Engineer: What is the target?

Analyst: An ACT domain-containing protein from Peptoclostridium, possibly just one domain of it. The site spans lysine- and arginine-rich helices and neighbouring loops with acidic and hydrophobic residues.

Engineer: The target sequence is: MERMLSLKVESGMETLLRVVGVLRRKEFDIKNLQMDFSQCGGSSLLITLNDSEKQGLKQAIKQMEKLVDVYEITEFKGEN

The starting antibody Fv is: VH: QVQLVQSGAELKKPGASVKLSCKASGYTYKGYSMSWVKQATGQGLEWIGEIIVLADLAYYNEKFKGRATLTADKSTSTAYMELRSLRSEDSAVYFCARGEHRDDSAIWGTGTTVTVSS VL: DIQMTQSPSSLSASVGDRVTITCKASDHVGDNLAWYQQKPGQAPRLLISGASTLQTGVPSRFSGSGTGKDYTLTISSLQPEDFATYYCQQDYSDPSTFGGGTKVEIK

Co-folded model of the target and the binder:
């Protein structure tokens, strides 16, 4: 089942590279990534993934929480 | 350079509890996880769990769930592991370790020896 | 849980020998595999992360390789300071697990 995470992150390509690096390394099944680089003082990064017992939502939250560039993580069902 | 300073050796009786500390010194504690690893004498390494310090979220090996509690104090950069209902099998050296990260060196404390005997 | 089977459990080698240690996972670990060196009375020291990434300050005689479930640590020319016990660790899925260790003794 697809699940969505909303991250509040530092703006910039370096942050996106760190997030993508972890997602690739840990082999999450990513369906969509969206980031707004134009936002000043912080940005939103949306991650849509297929959930699973091994490399699903719970593990993704854990790995994103470990990044210094990530301030906040919320599971999101498309609400504003 | 980050260093992990662990609390001193503990001698406990079966049924007691122990709370071990692991203080990070050096630069920022931001974004770190702290893992705890058990090594009984002459044995291999066994992962107890991991706490994400800034989020105050802990993850446990099922083998230790219910007896272990991982906590952290961000203001003192100190992580704690409490182990309850001690058994003789809990006699071991307990290490804290900063979590592995691609751009980050793993750093291990020197270990705390816990001895559980009658 | 993913079991990590290390082999051999021990070996003896001479200075200058090429040493190979293997670690087999019971399930895919996706290169989330680390190698540690531990000397008596000391904490483990991270040598290699991500299956093949050599850590800062680790001599280039150490290398790691492998994919999926099968991983290898190689010491290309064994030195006297390399006698130790070596462990692999997977951090692909919780609980993180270690291999049983390989004790390397210098003849």
């Amino acid at each position: 089942m697809e699940r969505m995470l909303s991250l509040k992150v530092e703006s910039g390509m370096e942050t996106l590279l760190r997030v993508v690096g972890v997602l690739r390394r840990k082999e999450f099944d990513i369906k969509n990534l969206q980031m707004d680089f134009s936002q000043c003082g912080g940005s939103s990064l949306l991650i849509t993934l297929n959930d699973s017992e091994k490399q699903g939502l719970k593990q993704a939250i854990k790995q994103m929480e470990k990044l210094v560039d990530v301030y906040e993580i919320t599971e999101f069902k498309g609400e504003n | 350079q980050v260093q992990l300073v662990q609390s001193g050796a503990e001698l406990k009786k079966p049924g007691a509890s122990v709370k071990l500390s692991c203080k990070a010194s050096g630069y920022t504690y931001k974004g770190y996880s702290m893992s705890w690893v058990k090594q009984a004498t002459g044995q291999g390494l066994e992962w107890i769990g991991e706490i994400i310090v800034l989020a105050d979220l802990a993850y446990y090996n099922e083998k230790f769930k219910g007896r272990a509690t991982l906590t952290a104090d961000k203001s003192t950069s100190t992580a704690y592991m409490e182990l309850r209902s001690l058994r003789s099998e809990d006699s071991a050296v307990y290490f804290c370790a900063r979590g592995e990260h691609r751009d980050d060196s793993a750093i291990w404390g020197t270990g705390t020896t816990v001895t559980v005997s009658s | 849980d993913i079991q990590m089977t290390q082999s051999p459990s021990s070996l003896s080698a001479s200075v200058g020998d090429r040493v190979t240690i293997t670690c087999k996972a019971s399930d895919h670990v996706g290169d989330n595999l680390a190698w540690y060196q531990q000397k008596p009375g000391q904490a483990p020291r991270l040598l290699i992360s991500g299956a093949s990434t050599l850590q800062t300050g680790v001599p280039s005689r150490f290398s790691g390789s492998g994919t999926g479930k099968d991983y290898t640590l190689t010491i290309s020319s064994l030195q006297p300071e390399d006698f130790a016990t070596y462990y692999c660790q997977q951090d692909y899925s919780d609980p993180s697990t270690f291999g049983g260790g390989t004790k390397v003794e210098i003849k």

Analyst: Numbering runs sequentially along each chain. All structures and binding changes here are computed predictions, not observations. Each mutant is compared with the baseline, the best design so far.

Engineer: What happens with heavy Ile52→Thr, light His28→Tyr and light Tyr92→Glu?

Analyst: A predicted loss. In the baseline, heavy Ile52 rests against target Glu65 and Lys66, while light His28 and Tyr92 both touch target Glu27. The mutant cannot be placed reliably, but a glutamate at light 92 might repel that acid.

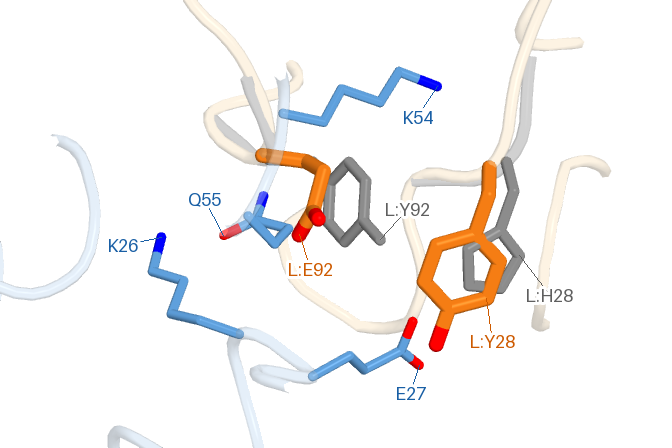
Light Tyr92→Glu and His28→Tyr on the baseline pose near target Glu27 and Gln55, with old side chains gray, new ones orange and target residues blue. Here and below, any dashes link polar atoms that lie close in one sampled model; the text counts only contacts that most of the models share.

Engineer: And heavy Ser33→His, heavy Arg102→Ser and light Asp94→Arg?

Analyst: This is predicted to bind more weakly, with an uncertain pose. Heavy Ser33 sits against target Lys66, and heavy Arg102 has no stable partner. Light Asp94 forms a salt bridge with target Lys62, so reversing its charge is a plausible cause.

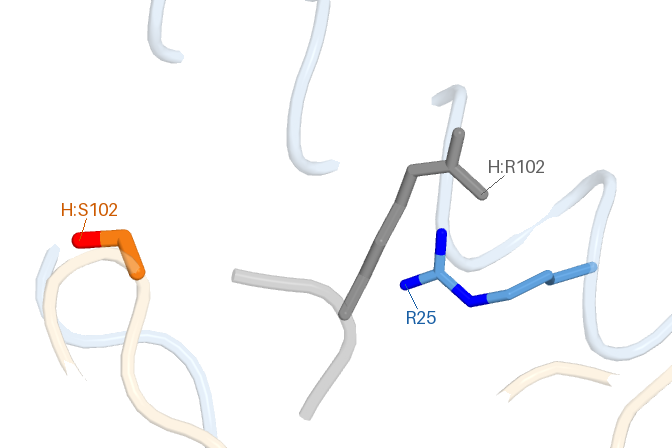
Heavy Arg102→Ser on the baseline pose, near target Arg25.

Engineer: What about light Asp94→Glu alone?

Analyst: The prediction is a loss, and the binding geometry is unresolved. Glutamate keeps the charge but is one carbon longer, which suggests that the bridge to target Lys62 depends on reach as well as charge.

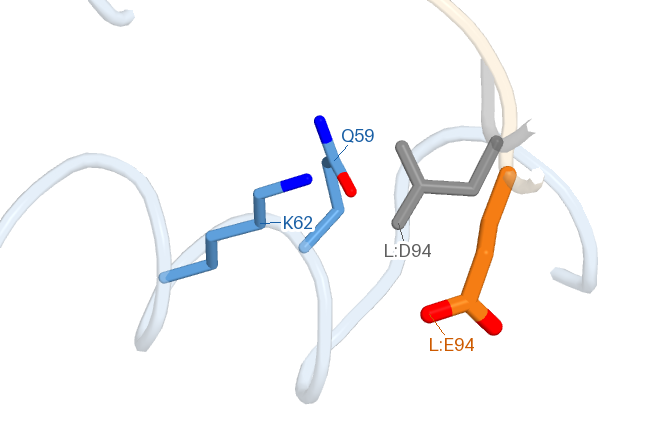
Light Asp94→Glu beside target Gln59 and Lys62.

Engineer: How do heavy Ile52→Leu, Leu57→Pro and Tyr59→Arg fare?

Analyst: They give a large predicted loss. The original CDR-H2 residues cover target Lys62, Glu65 and Lys66 along one helix. No dependable pose emerges, though proline could distort the loop and arginine could repel Lys62.

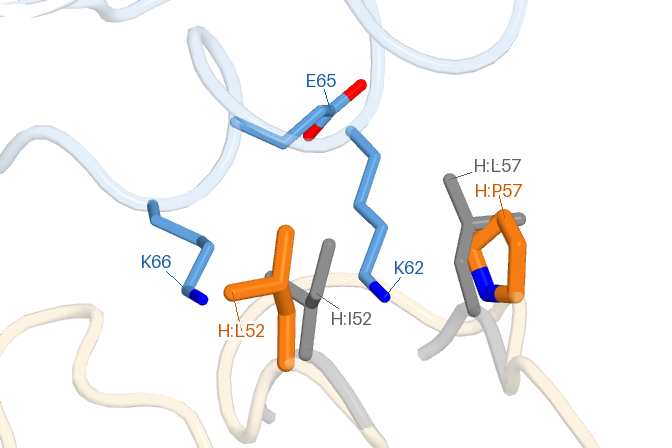
Heavy Ile52→Leu and Leu57→Pro on the baseline pose, by target Lys62, Glu65 and Lys66.

Engineer: Take heavy Gly31→Arg, heavy Tyr59→Asp and light Gly30→Lys.

Analyst: Predicted binding is far weaker, and the placement is unclear. Heavy Gly31 grazes target Lys66 and Val68, and light Gly30 grazes target Arg25 and Glu27, so both new positive charges could meet like charges. Aspartate also removes the ring that heavy Tyr59 lays against target Lys62.

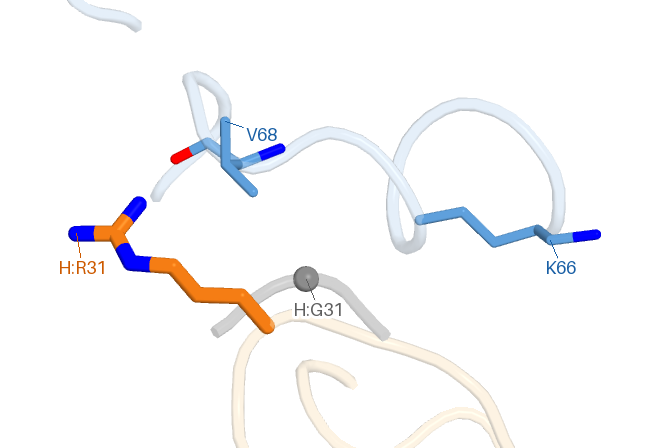
Heavy Gly31→Arg on the baseline pose, near target Lys66 and Val68.

Engineer: What do heavy Lys30→Met and Ile52→Glu do?

Analyst: The mutant is predicted to bind more weakly, without a trustworthy pose. Heavy Lys30 only brushes target Val68, so suspicion falls more on position 52, where an acid replaces hydrophobic packing beside target Glu65.

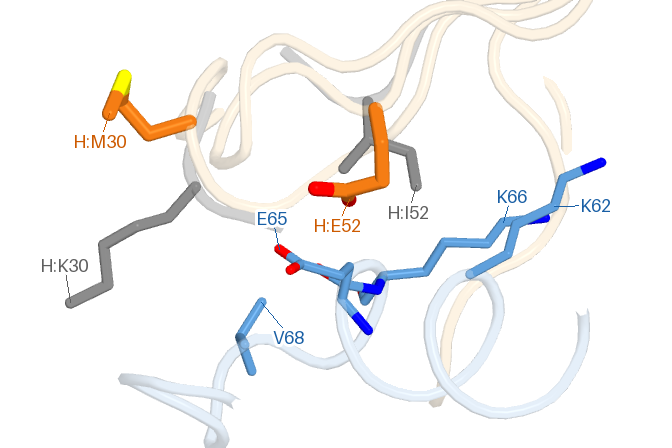
Heavy Ile52→Glu and Lys30→Met on the baseline pose, with target Glu65, Lys66 and Val68.

Engineer: And heavy Gly31→Asp, Ser33→Glu and Ile52→Met?

Analyst: The predicted loss is large. All three positions lie near target Lys66, yet adding acids does not yield a settled complex. Larger side chains may crowd the spot, or methionine may fit less well than branched isoleucine. The baseline is still the starting design.

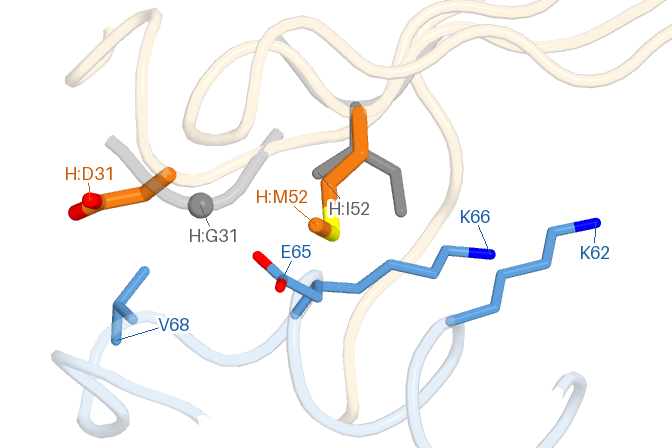
Heavy Ile52→Met and Gly31→Asp on the baseline pose, around target Glu65, Lys66 and Val68.

Engineer: What about heavy Ala55→Tyr and His101→Ser?

Analyst: A predicted gain, making this the new baseline. Where alanine hardly reaches target Glu65, heavy Tyr55 lies against it and hydrogen-bonds to the backbone of target Val70. Heavy Tyr59 also gains a hydrogen bond to Glu65. Heavy Ser101 gives up histidine's contact with target Leu67, so the tyrosine looks the likelier contributor, though the pair is not separated.

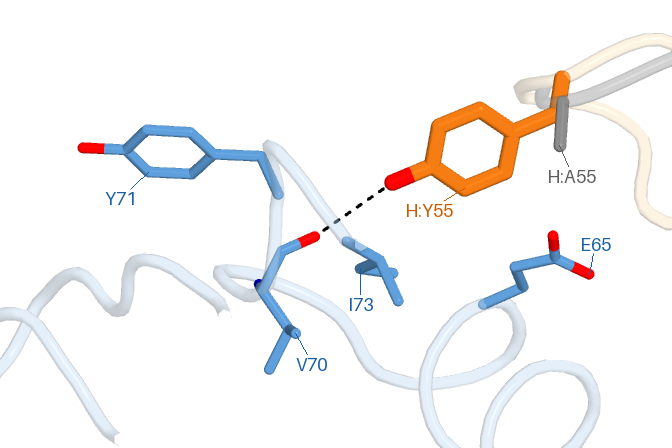
Heavy Ala55→Tyr among target Glu65, Val70, Tyr71 and Ile73.

Engineer: How about heavy Tyr55→Ala, light Ser93→Gly and light Asp94→Ser?

Analyst: That is predicted to bind far more weakly, with no reliable pose. It removes the tyrosine that reaches target Glu65 and Val70, the serine touching target Lys54 and the acid paired with target Lys62. Weakening both chains' holds together probably explains the size.

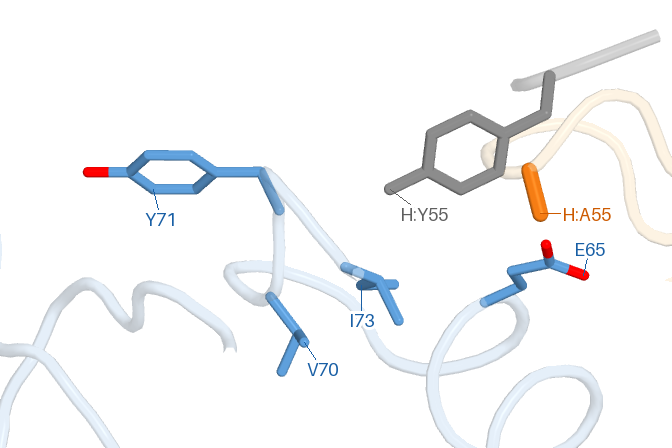
Heavy Tyr55→Ala on the baseline pose, near target Glu65 and Val70.

Engineer: What comes of heavy Arg102→Asn and light Gly30→Arg?

Analyst: A loss is predicted. In this baseline heavy Arg102 leans on target Arg18 despite their like charges, whereas asparagine only skims target Arg25, Lys66 and Leu67. Light Arg30 gains a salt bridge with target Glu27 but approaches target Arg24, and light His28 stops packing against Glu27. The new bridge apparently fails to cover those costs.

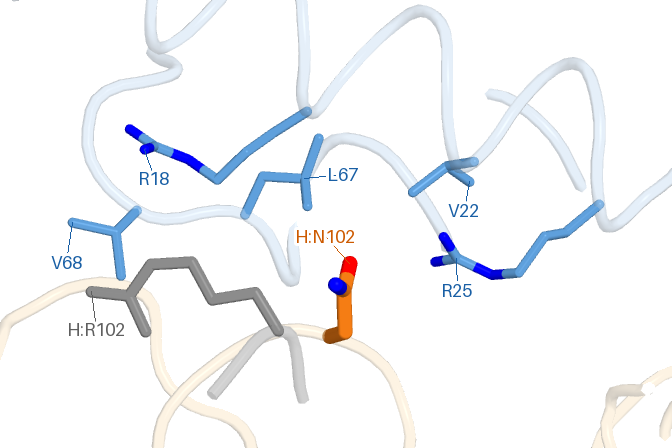
Heavy Arg102→Asn near target Arg18, Arg25 and Leu67.

Engineer: And heavy Leu54→Arg with light Ser93→Val?

Analyst: This mutant is predicted to bind more tightly and becomes the baseline. Heavy Leu54 has no lasting contact, but arginine hydrogen-bonds to the backbone of target Leu67 and Val70. Its long, donor-rich side chain probably suits the loop's exposed carbonyls. Light Val93 keeps the contact with target Lys54, and light Tyr92 adds a hydrogen bond to target Glu27. Either mutation could contribute.

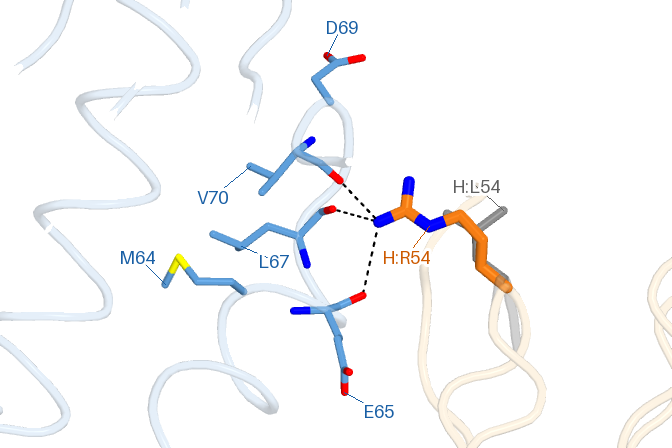
Heavy Leu54→Arg beside target Glu65, Leu67, Asp69 and Val70.

Engineer: What about heavy Arg54→Gly and light Gly30→Asp?

Analyst: A large predicted loss, with the pose in doubt. Glycine has no side chain to reach the backbone of target Leu67 and Val70. Light position 30 borders target Arg25 and Glu27, and since mutants with either charge there fare worse, it may simply favor staying small.

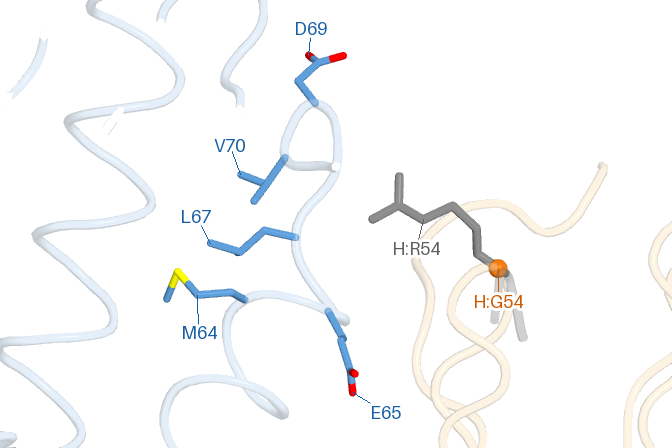
Heavy Arg54→Gly on the baseline pose, by target Leu67, Asp69 and Val70.

Engineer: What does heavy Leu57→Lys do alone?

Analyst: It brings a predicted gain and is carried forward. Leucine makes only glancing contact with target Glu65 in this baseline, while lysine lies along it and forms a salt bridge. Heavy Arg54 also reaches the backbone of target Val68, and heavy Tyr59 meets target Lys58. A positive charge seems to suit this acidic spot on an otherwise basic helix.

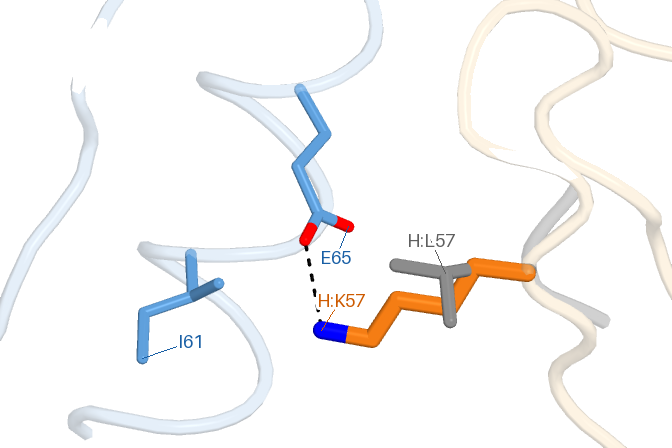
Heavy Leu57→Lys near target Ile61 and Glu65.

Engineer: And heavy Tyr55→Lys with Tyr59→Met?

Analyst: Binding is predicted to be much weaker, and no clear pose results. Heavy Tyr55 covers target Glu65, while heavy Tyr59 hydrogen-bonds to it and rests on target Lys58 and Lys62. Flexible chains may replace flat rings poorly, and methionine lacks the hydroxyl.

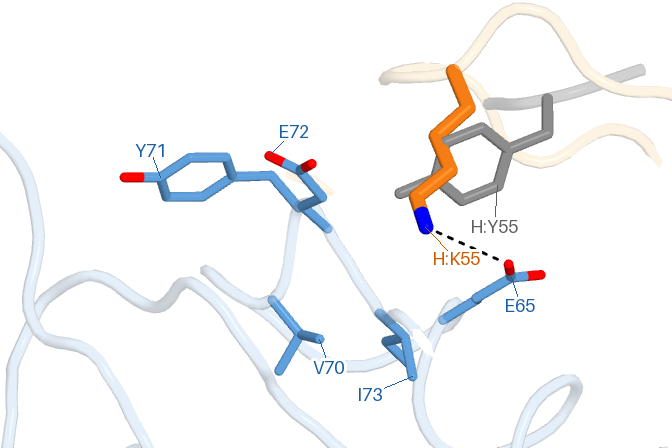
Heavy Tyr55→Lys near target Glu65, Val70, Glu72 and Ile73.

Engineer: How do heavy Tyr55→His and Tyr59→Arg compare with the baseline?

Analyst: They produce a large predicted loss, with uncertain geometry. Histidine offers a smaller ring to target Glu65, and arginine would bring positive charge toward target Lys58 and Lys62. Both tyrosines change together, so their shares are unknown.

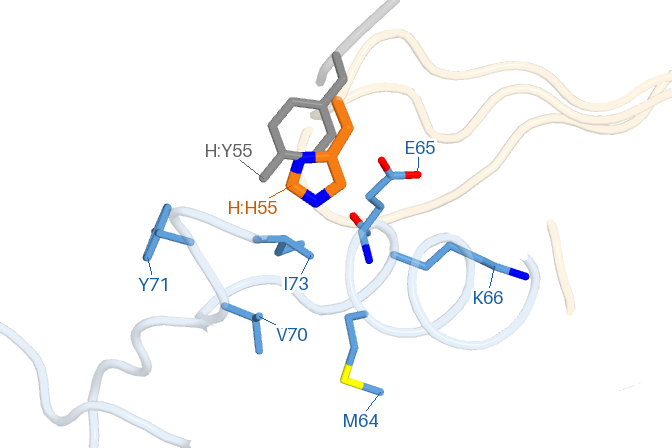
Heavy Tyr55→His on the baseline pose, near target Glu65, Val70 and Ile73.

Engineer: What about heavy Gly31→Glu, heavy Ser101→Glu and light Asp91→Gln?

Analyst: The mutant is predicted to bind more tightly, and all three are kept. Heavy Ser101 scarcely meets target Leu67, but glutamate packs against it, forms a salt bridge with target Arg18 and hydrogen-bonds to the backbone of target Val68. Heavy Glu31 turns a faint touch on Val68 into packing, and light Gln91 retains the backbone hydrogen bond to target Lys26. Heavy Tyr55 adds contact with target Ile73, while heavy Arg54 loses its bonds to Val68 and Val70. Heavy Glu101 is a plausible driver, though it is not isolated.

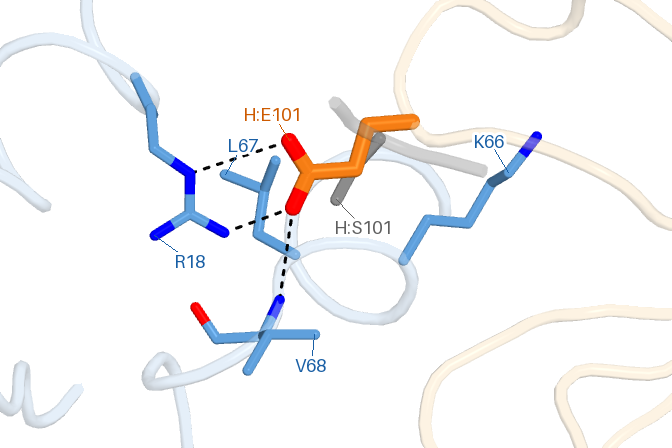
Heavy Ser101→Glu among target Arg18, Lys66, Leu67 and Val68.

Engineer: Which design is best overall?

Analyst: That last one, with a confidently modelled interface and a large predicted gain over the start. It carries heavy Glu31, Arg54, Tyr55, Lys57 and Glu101, plus light Gln91 and Val93.

Its sequence is: VH: QVQLVQSGAELKKPGASVKLSCKASGYTYKEYSMSWVKQATGQGLEWIGEIIVRYDKAYYNEKFKGRATLTADKSTSTAYMELRSLRSEDSAVYFCARGEERDDSAIWGTGTTVTVSS VL: DIQMTQSPSSLSASVGDRVTITCKASDHVGDNLAWYQQKPGQAPRLLISGASTLQTGVPSRFSGSGTGKDYTLTISSLQPEDFATYYCQQQYVDPSTFGGGTKVEIK

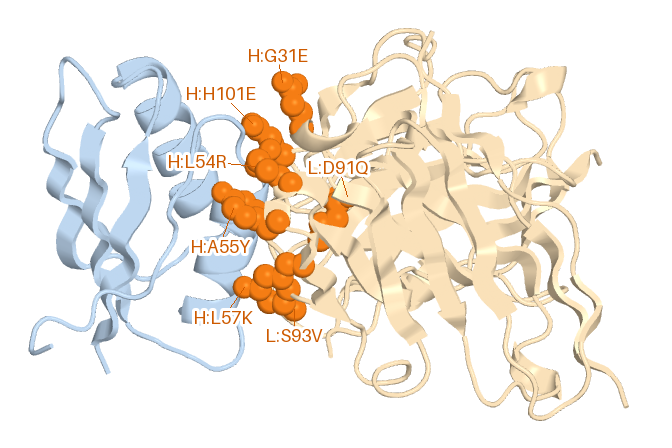
The whole final complex, with the target pale blue, the binder pale orange and side chains that differ from the start as orange spheres.

Engineer: What does this target want from a binder?

Analyst: The predictions favor charges matched to local partners. Acids face the basic residues: heavy Glu50 pairs with target Lys62 and Lys66, heavy Glu101 with Arg18, heavy Asp103 with Lys26 and Lys66, light Asp27 with Lys54, and the short light Asp94 with Lys62.

Around target Glu65 they favor positive heavy Lys57, branched heavy Ile52 and tyrosines at heavy 55 and 59. The adjoining target loop takes backbone hydrogen bonds from heavy Arg54, Tyr55 and Glu101, while light His28 and Tyr92 hold target Glu27.

They disfavor even lengthening light Asp94. Replacing heavy Ser33, Ile52, Tyr55 or Tyr59, or putting a charge at light 30, also looks best avoided, though those warnings rest on combined mutations.